User: The target is the protein component of ribonuclease P from Chloroflexota, and the binder is a nanobody. What is the site like?

Target: MDKEERLRRRSQFAEIREHGETWACDLVVLKAAPNGLGRNRYGFIAGKRLGKAVARNRVKRLLREVARSTPTKPGWDVVFIARNRAVAANYQQVASAVTRLLLRAQILADGSEAKRMSRA

Starting nanobody: EVQLLESGGGEVQPGGSLRLSCAASGFSSSNSISSWYRQAPGKQREWVSEIIFIDLIFYAESVKGRFTISRDNAKNTLYLQMSSLRAEDTAVYYCAKTPLGGSGPNTRHWGQGTLVTVKP

Model: It spans strands, helices and loops, mixing hydrophobic side chains with many basic ones. All structures and binding outcomes here are computed rather than measured. Numbering is sequential along each chain, with no antibody scheme.

User: Does G102D in the nanobody's CDR3 undermine the starting design?

Model: No, predicted binding improves greatly, making this the current lead. The starting design has no reliable placement, whereas D102 now hydrogen-bonds through its backbone to target R104. An acidic side chain plausibly suits this basic neighbourhood.

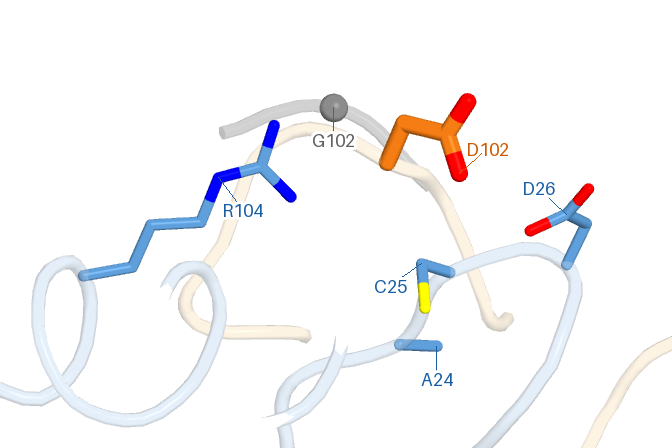
G102D near target A24, C25, D26 and R104, with the old residue gray, the new orange and the target's blue. These views use one predicted model apiece and draw its polar contacts as dashes; a bond that most other predictions lack is treated as absent in the text.

User: Do F58Y in CDR2 and S103G in CDR3 make a better or worse binder?

Model: A better one, as predicted, and both carry forward. The ring at 58 moves from target I45 to R17, while position 103 still grazes target R104 and now A24. Binder D55 gains a hydrogen bond to target R49's backbone, and binder L100's backbone gains one to target R83. Glycine may help the loop settle, but neither mutation is isolated.

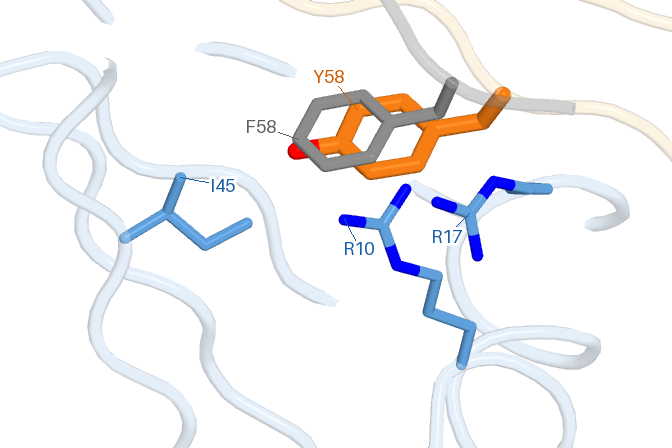
F58Y with target R10, R17 and I45.

User: Where does the CDR2 mutant F53Q with I54V stand against the current lead?

Model: Ahead in predicted binding, so it takes over. F53 lies against target V29, I81 and R83, whereas Q53 hydrogen-bonds to target N84. Position 54 stays against target R49. The pose shifts and binder I33 reaches V29, perhaps compensating for the lost ring.

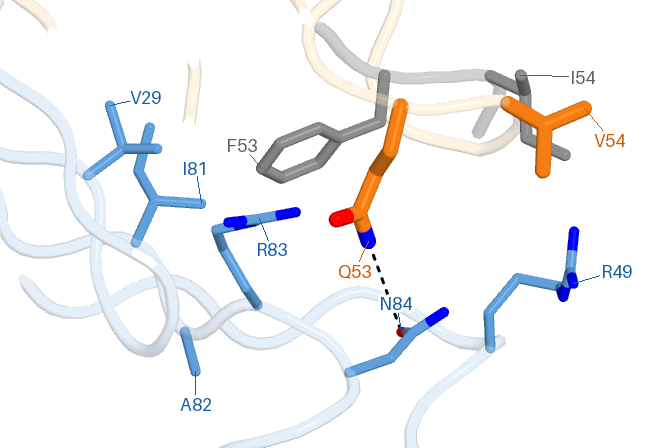
F53Q and I54V with target V29, R49, I81, R83 and N84.

User: Is complex formation favoured or disfavoured by G101R with N106L in CDR3?

Model: Disfavoured in the prediction, so the lead stays. Like the glycine, R101 only brushes the target. N106 has no stable contact, while L106 rests on target T22 and W23 and forms a backbone hydrogen bond with T22. However, the pose shifts and contacts with target V29 and E18 are lost, possibly outweighing those gains.

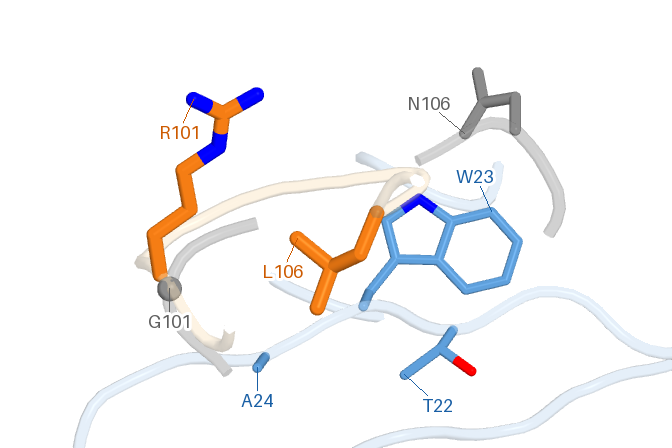
N106L and G101R near target T22, W23 and A24, with the old binder overlaid on the new pose.

User: Is binding worse or better with Q53W and G101R?

Model: Predicted binding is far worse. W53 trades glutamine's hydrogen bond to target N84 for packing on V29, A82 and R83, while position 101 remains marginal. The nanobody shifts, losing its I33 contact with V29 and its E50 salt bridge to target K31. The bulky indole may displace its neighbours.

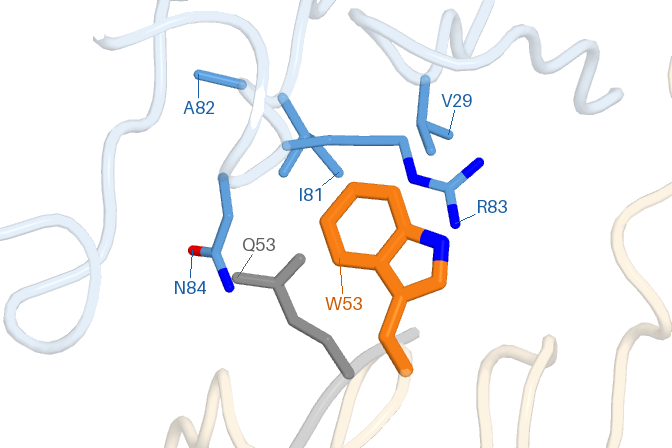
Q53W with target V29, I81, A82, R83 and N84.

User: Do Y58H and G103Y undermine what the current lead does well?

Model: Yes, predicted binding falls sharply. In the lead, Y58 rests on target R17, and G103's backbone hydrogen-bonds to target A24 and R104. The mutant cannot be placed reliably, so crowding by Y103 is only a guess.

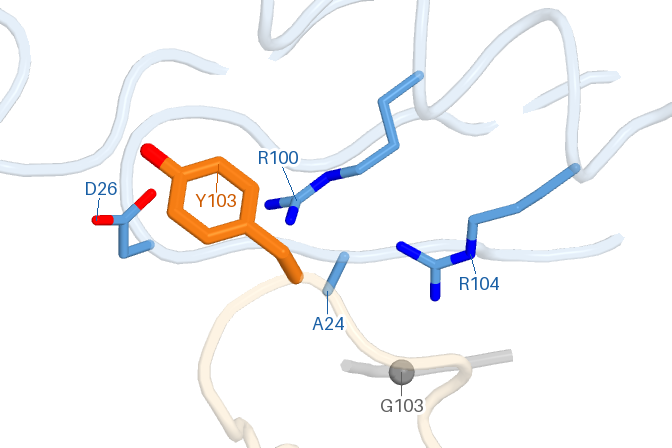
G103Y overlaid on the earlier design's pose, near target A24, D26, R100 and R104.

User: Do T98I and G101R in CDR3 make a better or worse binder?

Model: A better one by prediction, and it becomes the current lead. T98 has no lasting contact, but I98 packs against target T22, as binder P105 now does. Binder D102 gains a backbone hydrogen bond with target A24. Position 101 goes from grazing target A24 and C25 to a potentially repulsive approach to R85. That suggests I98's nonpolar packing helps, though no mutant isolates it.

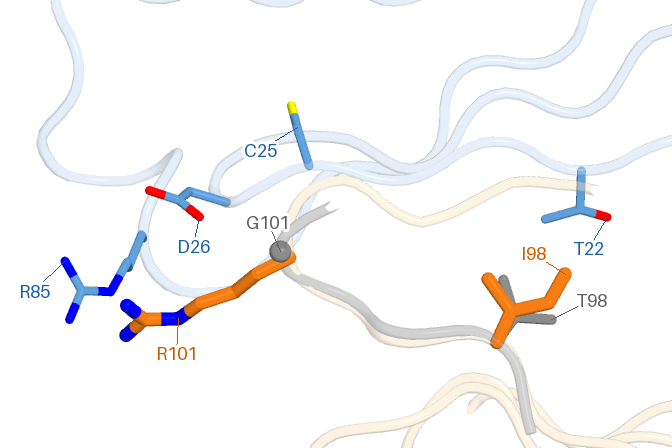
G101R and T98I with target T22, C25, D26 and R85.

User: Where does N106L alone stand against this lead?

Model: Behind it in predicted binding. Leucine again engages target T22 and W23, where asparagine makes no steady contact. Yet binder I33, W47 and E50 lose their respective contacts with target V29, E18 and K31. The local gain apparently costs more elsewhere.

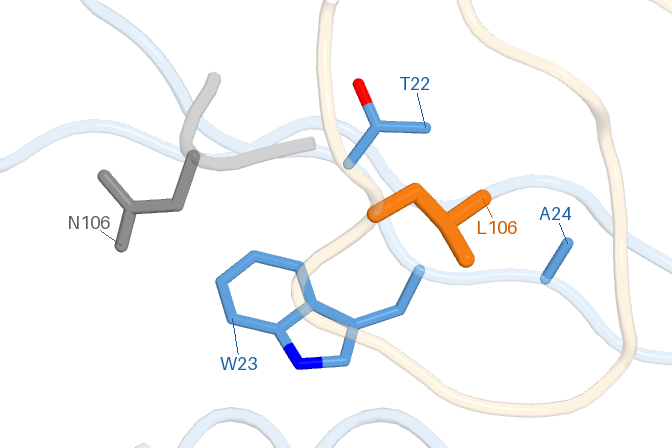
N106L near target T22, W23 and A24, with the old binder overlaid on the new pose.

User: Is complex formation favoured or disfavoured by G103R?

Model: Strongly disfavoured, as modelled. G103 pairs backbone to backbone with target A24, whereas R103 merely skims target R104. The backbone bonds from binder D102 to A24 and from binder L100 to target R83 also disappear. This single mutation suggests that the loop needs glycine's small size or conformational freedom.

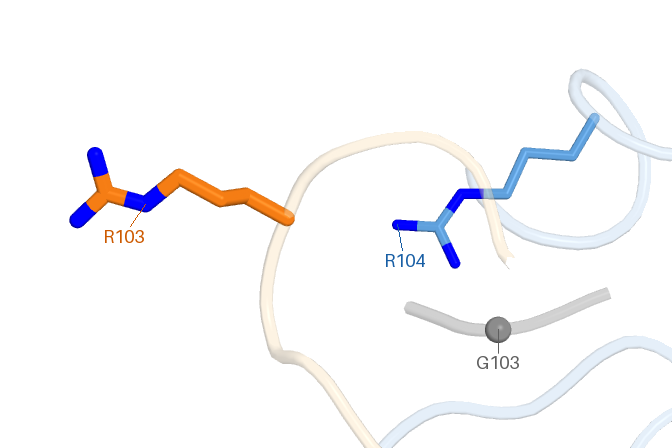
G103R near target R104, with the old binder overlaid on the new pose.

User: Is binding worse or better with L100M and G104Q in CDR3?

Model: Worse, by prediction. M100 still touches target R83 and adds A24 and C25, but loses leucine's backbone bond to R83. Position 104's faint contacts move from target T22 and W23 to A24 and C25. The pose shifts, and binder D102 loses its A24 bond and its salt bridge with target R104, which may explain the decline.

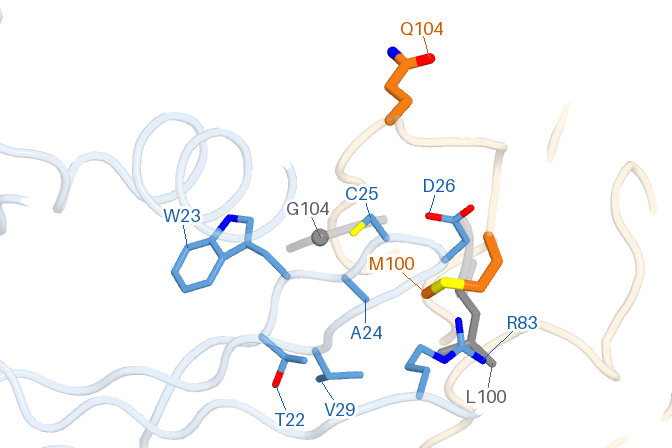
L100M and G104Q with target T22, W23, A24, C25 and R83.

User: Do S32T in CDR1 and Y58F undermine the current lead?

Model: Yes, expected binding drops greatly. Neither residue at 32 steadily touches the target, and both rings at 58 lie against target R17, so local contacts do not explain it. Farther away, binder L100 and D102 lose their backbone bonds to target R83 and A24.

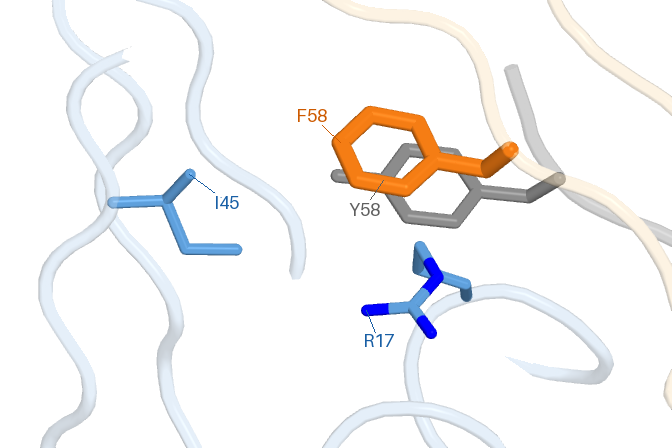
Y58F with target R17 and I45.

User: Do G103V and G104H make a better or worse binder?

Model: A far worse one in the prediction. V103 loses glycine's bond with target A24, and H104, like its predecessor, makes only glancing contacts. Binder L100 and D102 also lose backbone bonds. Two larger residues may keep the loop from lying along the target strand.

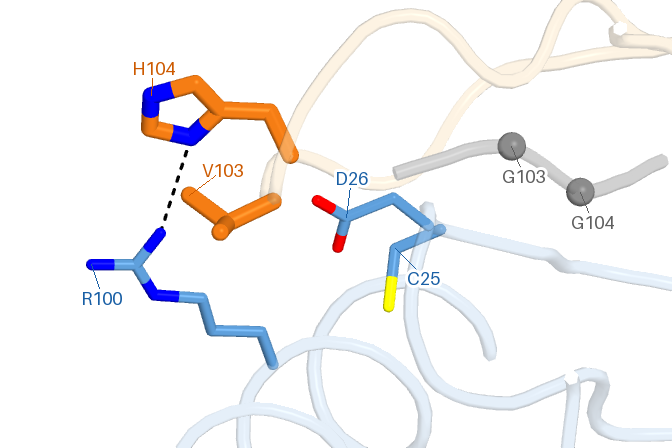
G103V and G104H near target C25, D26 and R100, with the old binder overlaid on the new pose.

User: Where does Q53W with L100Y stand against the current lead?

Model: Far behind in computed binding. In the lead, Q53 lightly touches target A82, R83 and N84, while L100 packs against and hydrogen-bonds to R83. The mutant has no dependable pose, so contacts cannot show whether either large ring is responsible.

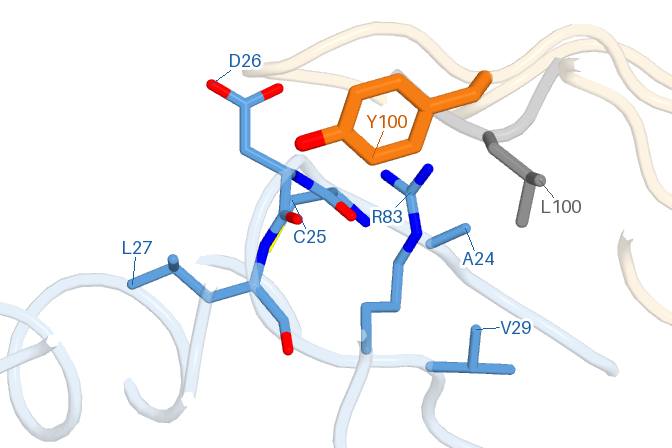
L100Y overlaid on the earlier design's pose, near target A24, C25, V29 and R83.

User: Is complex formation favoured or disfavoured by Y58F with G103S?

Model: Strongly disfavoured, the prediction says. F58 stays on target R17, and S103 keeps the backbone bond with target A24 while adding one to R104. Binder P105 leaves target T22, but the contacts hardly explain so large a drop. The result does agree with the earlier gain from the opposite mutations.

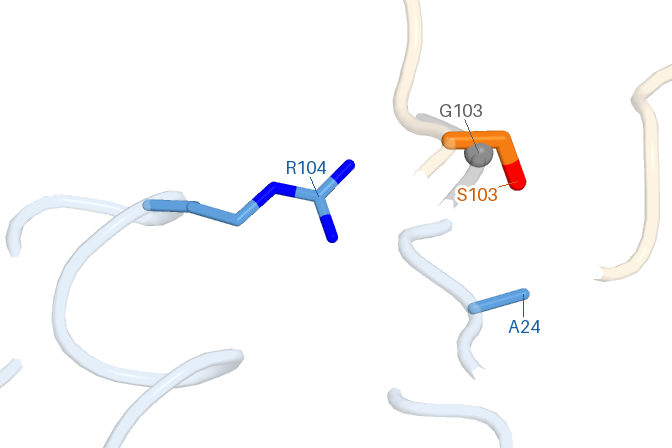
G103S with target A24 and R104.

User: Is binding worse or better with Y58W and G103F?

Model: Modelled binding is far worse. W58 keeps target R17 and adds I45, but F103 only brushes target A24 and R104, losing glycine's backbone bond. Binder L100 and D102 lose backbone bonds too, and the extra aromatic packing seemingly cannot compensate.

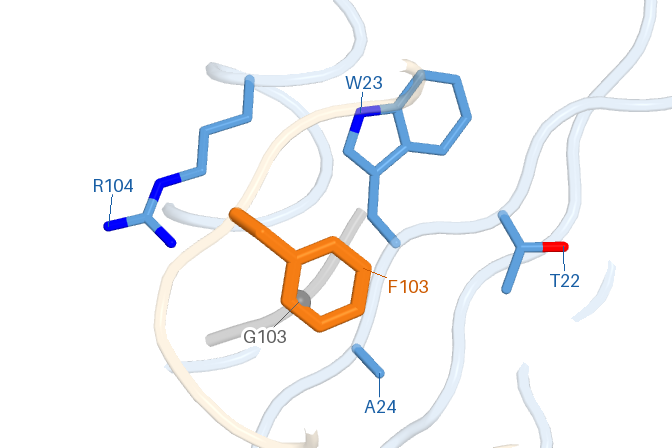
G103F with target T22, W23, A24 and R104.

User: Do G103L and G104L undermine the current lead?

Model: Yes, severely, according to the prediction. Both leucines just graze target R104, replacing G103's bond with target A24 and G104's light contact with target T22 and W23. Binder L100 and D102 again lose backbone bonds, consistent with bulk disturbing the loop.

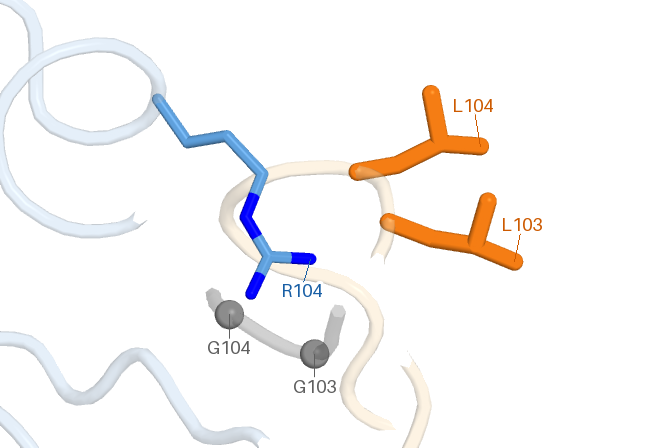
G103L and G104L near target R104, with the old binder overlaid on the new pose.

User: Do Y58F and G103R make a better or worse binder?

Model: A far worse one, as computed. F58 retains target R17 and adds I45, but R103 gives up the target A24 bond for a faint touch on R104. Binder W47 leaves target E18, and binder L100 loses its bond to target R83. Given its effect alone, G103R could account for the decline.

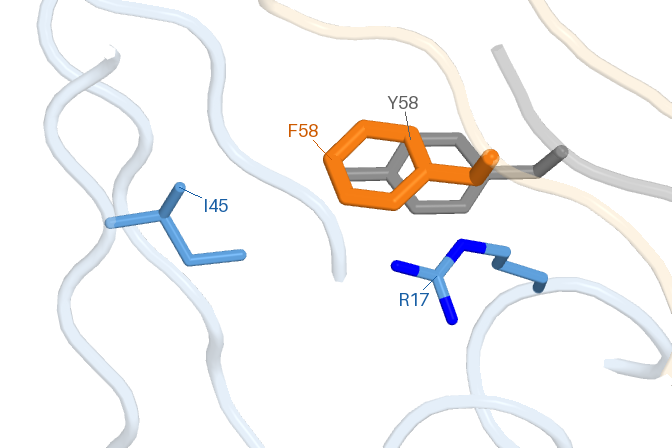
Y58F with target R17 and I45.

User: Which design is best overall?

Model: The one carrying F53Q, I54V, F58Y, T98I, G101R, G102D and S103G. It has a confidently modelled interface and far better predicted binding than the start.

Final nanobody: EVQLLESGGGEVQPGGSLRLSCAASGFSSSNSISSWYRQAPGKQREWVSEIIQVDLIYYAESVKGRFTISRDNAKNTLYLQMSSLRAEDTAVYYCAKIPLRDGGPNTRHWGQGTLVTVKP

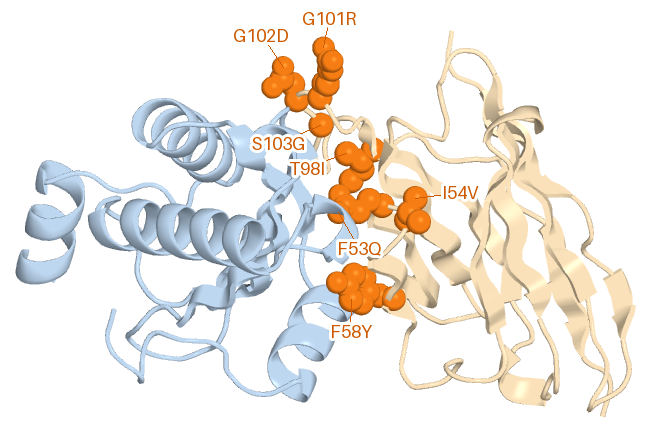
The final complex, with the target pale blue, the binder pale orange and side chains that differ from the start as orange spheres.

User: What does this target want from a binder?

Model: The predictions favour a CDR3 lying closely along the target strand from E21 to A24. Binder D102 and G103 pair with A24's backbone, and D102's acidic side chain forms a salt bridge with target R104. Nonpolar binder residues flank them: I98 on target T22, L100 on target R83, and P105 on target E21, T22 and W23.

In CDR2, they favour tyrosine at 58 against target R17, and the smaller pair Q53 and V54, with valine on target R49. Binder D55 hydrogen-bonds to the backbone of target K48 and R49, and binder L56 covers target I45. Binder I33, W47 and E50 complete the interface at target V29, E18 and K31, respectively.

Above all, the predictions argue against replacing G103. They also disfavour N106L, despite its added contacts. Tryptophan at 53 and replacements of Y58, L100 or G104 fare poorly, though only paired mutations test them. R101 sits near a like charge and has no demonstrated benefit of its own. Added bulk tends to lose out when it costs the backbone bonds and packing already in place.